Fitting a nanobody to the aromatic face of a CPCC protein

How does a binder cover exposed aromatic rings and oily side chains when most of them sit on loops? Burying such groups away from water is favorable, but only if the opposing surface matches their shape. That was the problem posed by this site on a cysteine-rich CPCC domain-containing protein from Deinococcus.

The target sequence was: MTEEEKRACRVCGLLDPPPYFPYGEDGFSWDFDICDCCGVMHGYEDITVEGARAYRQQWLAAGGVWQHPSSQPPPEQWDLQQQLSHIPTPFK

The starting nanobody was: QVQLQESGGGLVQPGGSLRLSCAASGDISGVLISGWYRQSPGKQRELVATILDTGITAHVYSVKGRFTISRENAKNAWYLQMNSLKPEDTGVYYCHAVWSARDQSWGQGTQVTVSS

Backbone model:
Amino acid sequence: MTEEEKRACRVCGLLDPPPYFPYGEDGFSWDFDICDCCGVMHGYEDITVEGARAYRQQWLAAGGVWQHPSSQPPPEQWDLQQQLSHIPTPFK
Amino acid sequence: QVQLQESGGGLVQPGGSLRLSCAASGDISGVLISGWYRQSPGKQRELVATILDTGITAHVYSVKGRFTISRENAKNAWYLQMNSLKPEDTGVYYCHAVWSARDQSWGQGTQVTVSS
């Protein structure tokens, strides 16, 4: 898994600034934090590939809306499709 | 605040088995994530296994097929069955509970030593 893939939310592809890894270097050191974009808790809904995909399907069906803009606002040039491209390949 | 207490640690030979228990002081039906972590000397505390309130489990690769996590809400407890123990499994084992994104509790730890 690349460095960029380690930085990405497995649901929505949000990249936090380096050197932050929401699932740790080993992929099993979850921070239990809430993703500001999709709302997933790292280590709960996204603990399996199926869980990450199911949460993503629900989030996209609801419009793919940024869930916590007060905590972290979307970038000015935010593009949902570009962000989704950052999802690690096994979790796509 | 719910308190967690581990039991079942000890000294065991390679290839042996232990069963760790985590007893909670109160109702665990609201615990989203129940887990076991371990810490070896000179290393960071690391995940061993986790079980969600939905029954979904995850185990780290090094213990897959040897360790099994389980949870009994009626007994306010969860367990780690450790089979085919190896010297590298030696460490202090901690139980862990998550009620919300940032509301967590840890046990005090129980020593597991695997040596010939």
């Amino acid at each position: 898994m690349t460095e960029e893939e380690k930085r990405a939310c497995r649901v929505c592809g949000l990249l936090d600034p380096p050197p932050y890894f929401p699932y740790g270097e080993d992929g099993f050191s979850w921070d239990f934090d809430i993703c500001d974009c999709c709302g997933v808790m790292h280590g709960y809904e996204d603990i399996t590939v199926e869980g990450a995909r199911a949460y993503r399907q629900q989030w996209l069906a609801a419009g793919g809306v940024w869930q916590h803009p007060s905590s972290q606002p979307p970038p000015e040039q935010w593009d949902l499709q570009q962000q989704l491209s950052h999802i690690p390949t096994p979790f796509k | 605040q719910v308190q967690l207490q581990e039991s079942g640690g000890g000294l065991v030979q390679p290839g042996g088995s232990l069963r760790l228990s985590c007893a909670a002081s109160g109702d665990i039906s609201g615990v989203l994530i129940s887990g076991w972590y371990r810490q070896s000397p000179g290393k960071q505390r690391e995940l061993v296994a986790t079980i969600l309130d939905t029954g979904i489990t995850a185990h780290v690769y090094s213990v897959k097929g040897r360790f099994t996590i389980s949870r009994e809400n009626a007994k306010n407890a969860w367990y780690l069955q450790m089979n085919s123990l190896k010297p590298e499994d030696t460490g202090v084992y901690y139980c862990h509970a998550v009620w919300s994104a940032r509301d967590q509790s840890w046990g005090q730890g129980t020593q597991v030593t695997v040596s010939s």

Every structure and every change in binding here was computed, and none was measured in the lab. Numbering runs sequentially along each chain, without an antibody scheme.

At the start, the binder's CDR1 lay against target F32 and Y44, CDR2 against Y44 and I47, and CDR3 against F32, D33 and I34. Framework residues reached target F28 and W30. A script chose the edits, always applying them to the nanobody that was the best design so far.

With I to N at position 33, T to K at position 50 and A to D at position 101, predicted binding came out far weaker than for the starting design. These positions had touched target F32 and Y44, I47, and I34, respectively. The variant could not be placed reliably, perhaps because amide and charged groups now faced nonpolar surface.

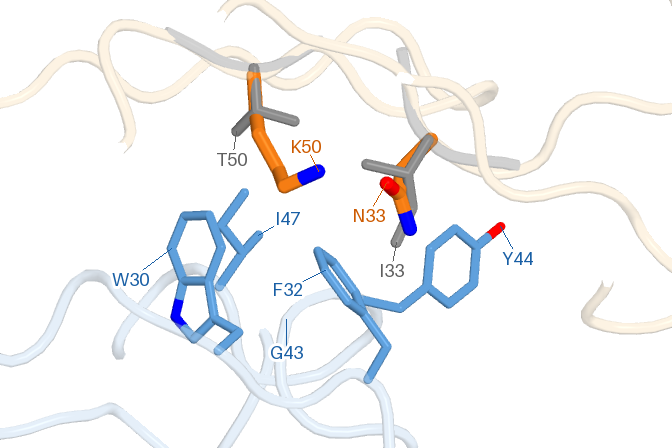
I to N at 33 and T to K at 50, overlaid on the earlier pose near target F32, Y44 and I47, with old side chains gray, new ones orange and target residues blue. In every panel, a dashed line is a polar contact in that particular model; the text counts only contacts that most of the models share.

The variant with L to F at position 52 and V to Y at position 98 was dropped, with far worse predicted binding. Binder L52 had rested against target Y44 and I47, and V98 against F32. Rings may have been too bulky here, though no dependable pose emerged to show it.

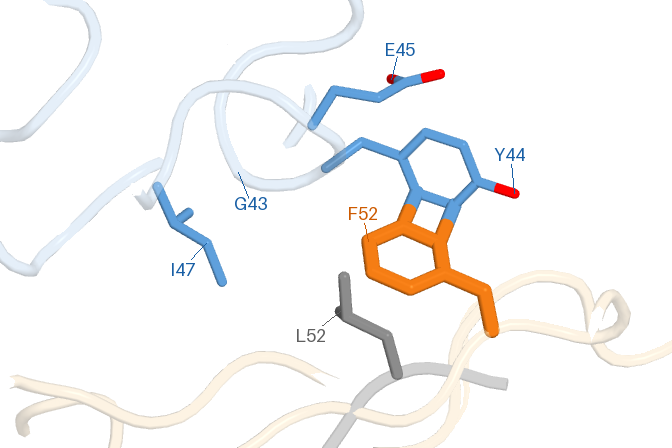
L to F at 52, near target Y44 and I47.

L to Y at position 52, A to M at position 58 and R to Q at position 102 probably made a far worse binder. The first two enlarged side chains facing target I47, and the third removed the charge behind a salt bridge to target D33. The new contacts were uncertain.

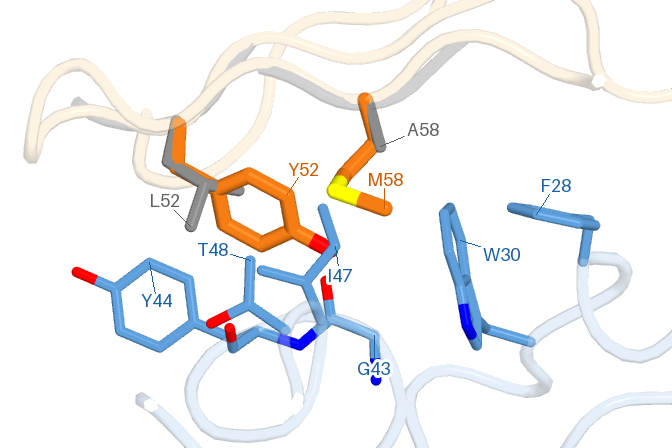
L to Y at 52 and A to M at 58, overlaid on the earlier pose near target Y44 and I47.

In the presence of I to L at position 33 and V to M at position 98, modelled binding appeared greatly diminished. Both original residues had touched target F32. Their replacements were still hydrophobic, yet the pose became unreliable, suggesting that shape mattered too.

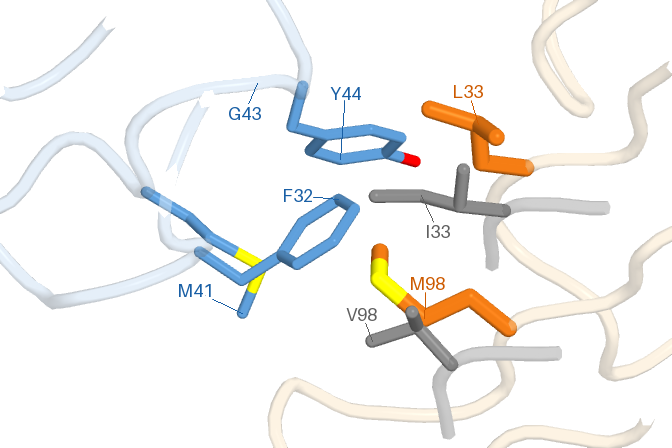
I to L at 33 and V to M at 98, near target F32, M41 and Y44.

With T to I at position 50 and V to Y at position 98, computed binding came out far weaker. Position 50 lost a hydroxyl beside target I47, and position 98 again presented a large ring toward F32. Without a credible complex, neither edit could be singled out.

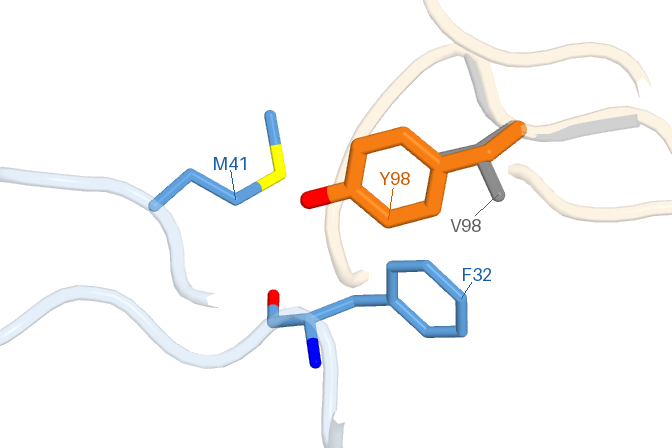
V to Y at 98, overlaid on the earlier pose near target F32 and M41.

The variant with L to F at position 52 and Q to G at position 104 was discarded, predicted to bind far worse, and its placement was unclear. Binder Q104 had only grazed target F32, so suspicion fell more on the ring beside Y44 and I47, although glycine could also have loosened CDR3.

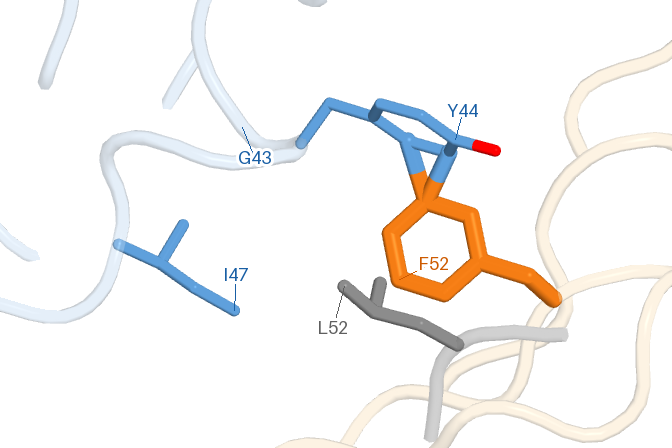
L to F at 52, beside target G43, Y44 and I47.

T to Y at position 54 and I to F at position 56 likely gave a much poorer binder. These CDR2 residues had just brushed target Y44, and I47 and T48, respectively. Larger rings might have extended those contacts, but no convincing pose formed.

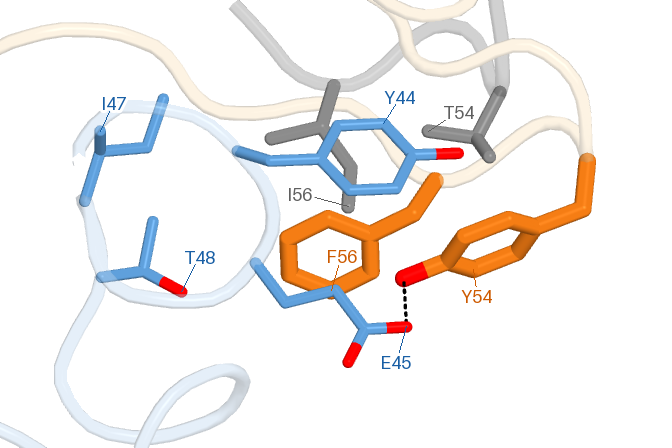
T to Y at 54 and I to F at 56, near target Y44, I47 and T48.

In the presence of G to R at position 30 and V to I at position 31, predicted binding appeared enhanced. Neither CDR1 position touched the target consistently before or after, so the contacts did not explain the gain. An effect on loop shape was one possibility. This became the best design so far, and both edits were carried forward.

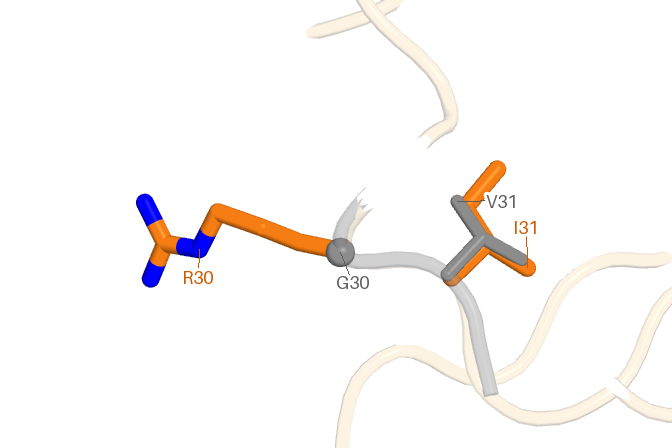
G to R at 30 and V to I at 31, with no target residue close enough to draw.

With L to F at position 52, A to L at position 101 and Q to F at position 104, modelled binding came out far weaker than for the best design so far. The edits added bulk against target Y44 and I47, I34, and F32, respectively. Crowding was plausible, but the pose was too uncertain to tell.

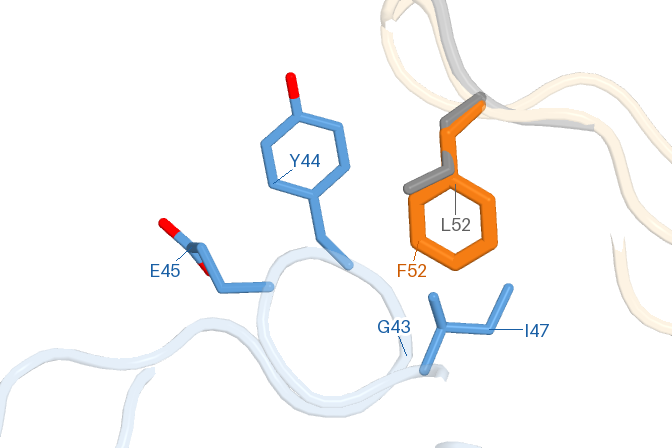
L to F at 52, overlaid on the earlier pose near target Y44 and I47.

The variant with T to S at position 57, A to E at position 58 and V to W at position 98 was set aside, with far worse computed binding and no settled pose. Position 57 had made no lasting contact. A charge beside target I47 or the large indole beside F32 seemed likelier causes.

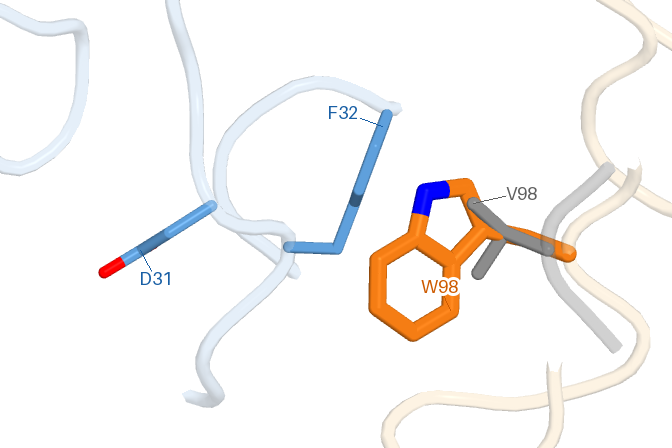
V to W at 98, near target D31 and F32.

L to I at position 52 and T to V at position 54 probably produced a far worse binder. The first merely moved a branch beside target Y44 and I47, and the second swapped a hydroxyl for a methyl at the edge of Y44. Even these modest edits left no trustworthy pose.

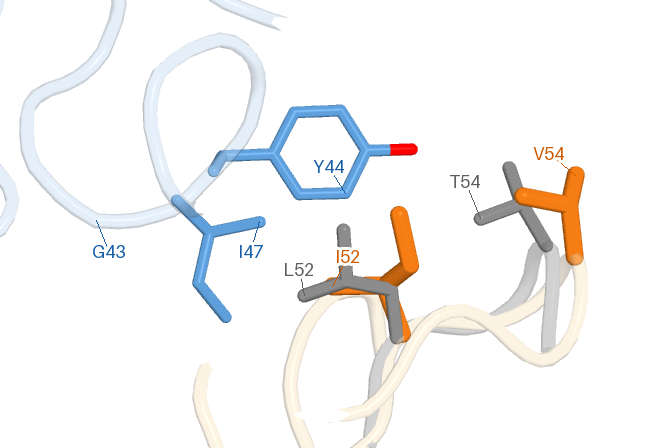
L to I at 52 and T to V at 54, overlaid on the earlier pose near target Y44 and I47.

In the presence of L to K at position 32, V to L at position 98 and A to P at position 101, predicted binding appeared greatly enhanced. Binder K32 still lay against target Y44, as lysine's hydrocarbon stem allows. In CDR3, L98 kept target F32 and P101 kept I34, and both now reached M41. Leucine's extra length and proline's compact ring may have filled space there, with proline perhaps stiffening the loop.

Elsewhere, binder I56 settled against target I47 and framework Y61 against F28, while T50 lost I47. No single edit could take the credit. All three were carried forward in the new best design so far.

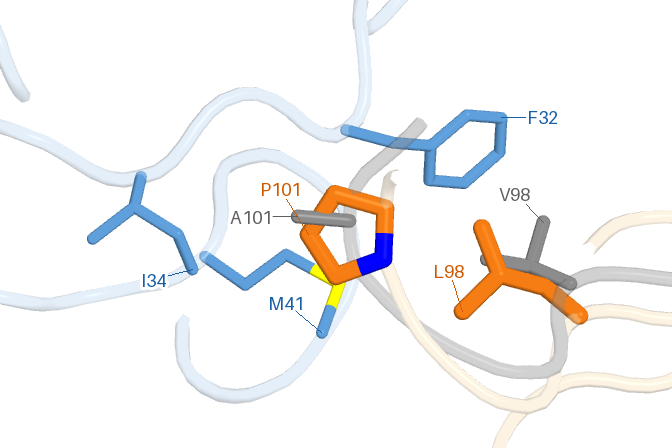
A to P at 101 and V to L at 98, near target F32, I34 and M41.

With D to G at position 53, L to F at position 98 and P to N at position 101, computed binding came out far weaker, and the placement was unreliable. Glycine removed the side chain at a position that had hydrogen-bonded to target Y44. The other edits replaced both residues covering M41, one with a ring and one with a polar amide.

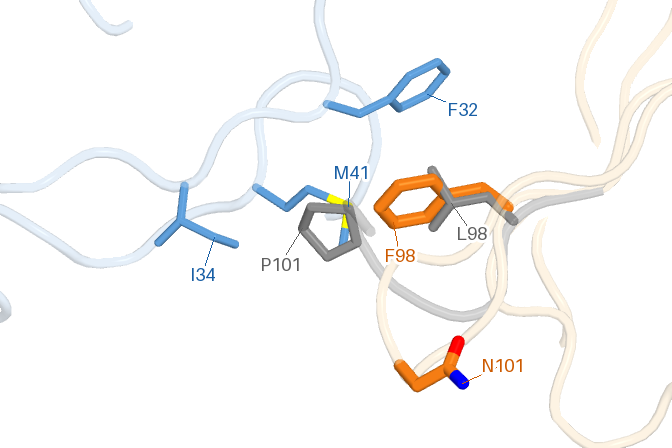
L to F at 98 and P to N at 101, overlaid on the earlier pose near target F32, I34 and M41.

The variant with K to Q at position 32, D to Y at position 53 and H to F at position 96 was dropped, predicted to bind far worse. It altered two partners of target Y44, including the hydrogen-bonding aspartate, and one of F32. Losing that bond may have mattered, but the new contacts could not be resolved.

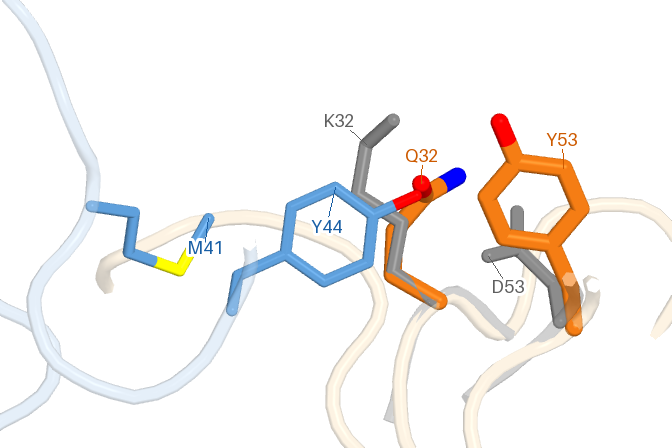
K to Q at 32 and D to Y at 53, overlaid on the earlier pose near target M41 and Y44.

I to V at position 56 and L to G at position 98 likely made a much weaker binder. They trimmed the side chain on target I47 and deleted the one spanning F32 and M41. No firm pose remained, possibly because too little nonpolar surface was covered.

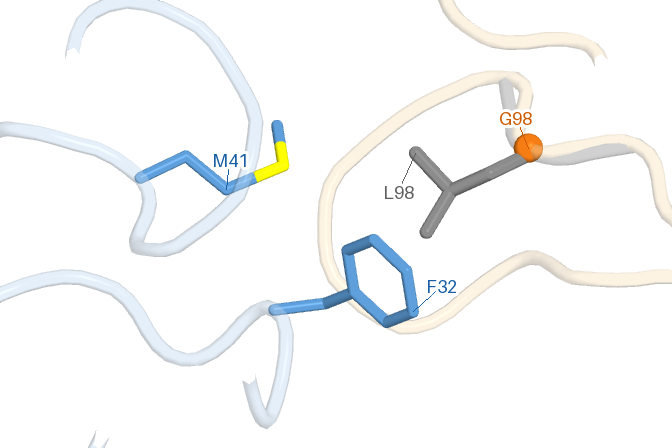
L to G at 98, overlaid on the earlier pose near target F32 and M41.

In the presence of I to V at position 33 and L to I at position 98, modelled binding appeared sharply diminished. Here the contacts were readable. Binder V33 still touched target F32 and Y44, but I98 held only F32 and lost M41. Binder P101 picked up F32, while Y61 lost F28. Isoleucine branches closer to the backbone than leucine, which may have limited its reach, though the smaller V33 could also have contributed.

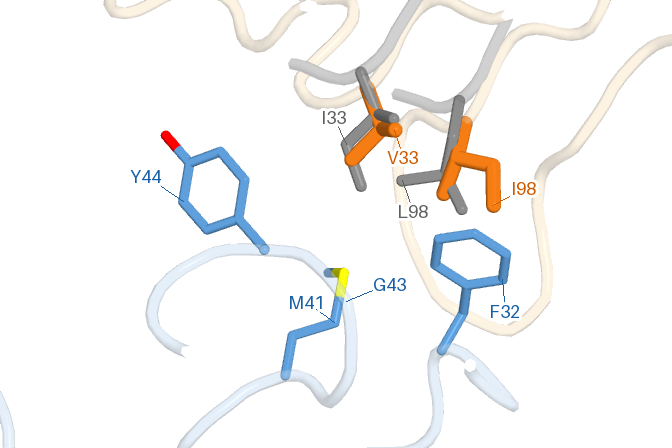
I to V at 33 and L to I at 98, near target F32, M41 and Y44.

With I to F at position 33, T to I at position 57 and P to V at position 101, predicted binding came out far weaker. Position 57 had only skimmed target I47. A ring facing F32 and Y44, or the loss of proline beside I34 and M41, might explain why no reliable pose was found.

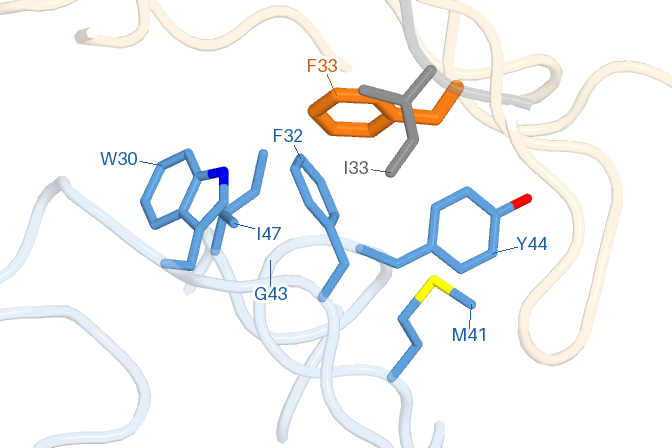
I to F at 33, near target F32, M41 and Y44.

The best design overall combined R30 and I31 with K32, L98 and P101. It was predicted to bind far better than the start, with moderate confidence in its interface.

Its sequence was: QVQLQESGGGLVQPGGSLRLSCAASGDISRIKISGWYRQSPGKQRELVATILDTGITAHVYSVKGRFTISRENAKNAWYLQMNSLKPEDTGVYYCHALWSPRDQSWGQGTQVTVSS

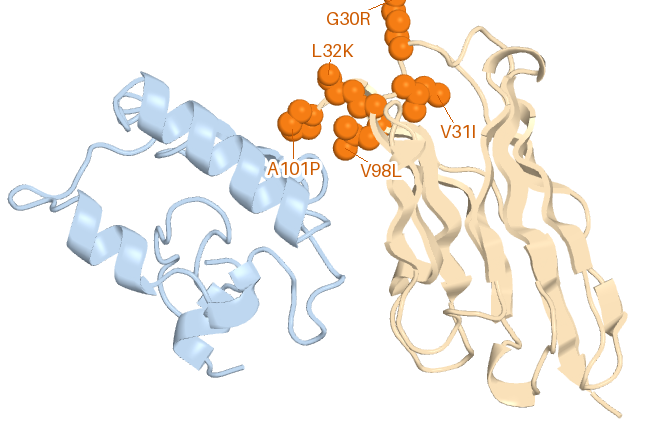
The final complex, with the target pale blue, the binder pale orange and side chains differing from the start as orange spheres.

So what did this target want? The predictions favored close-fitting, mostly aliphatic side chains on its hydrophobic surface. Binder I33 spanned target F32 and Y44, and L52 spanned Y44 and I47. Target Y44 also took the stem of K32 and a hydrogen bond from D53, while I56 covered I47. In CDR3, H96, L98 and P101 together covered target F32, I34 and M41. Binder L47, T50, V60 and Y61 completed the interface at target F28 and W30.

The predictions disfavored variants with new aromatic rings at binder positions 33, 52 or 98, polar residues at 101, or a replacement for D53. Because edits always came in groups, these were patterns rather than isolated effects. Even swaps between leucine and isoleucine accompanied large predicted losses, so the models appeared to favor a particular length and branching over hydrophobicity alone.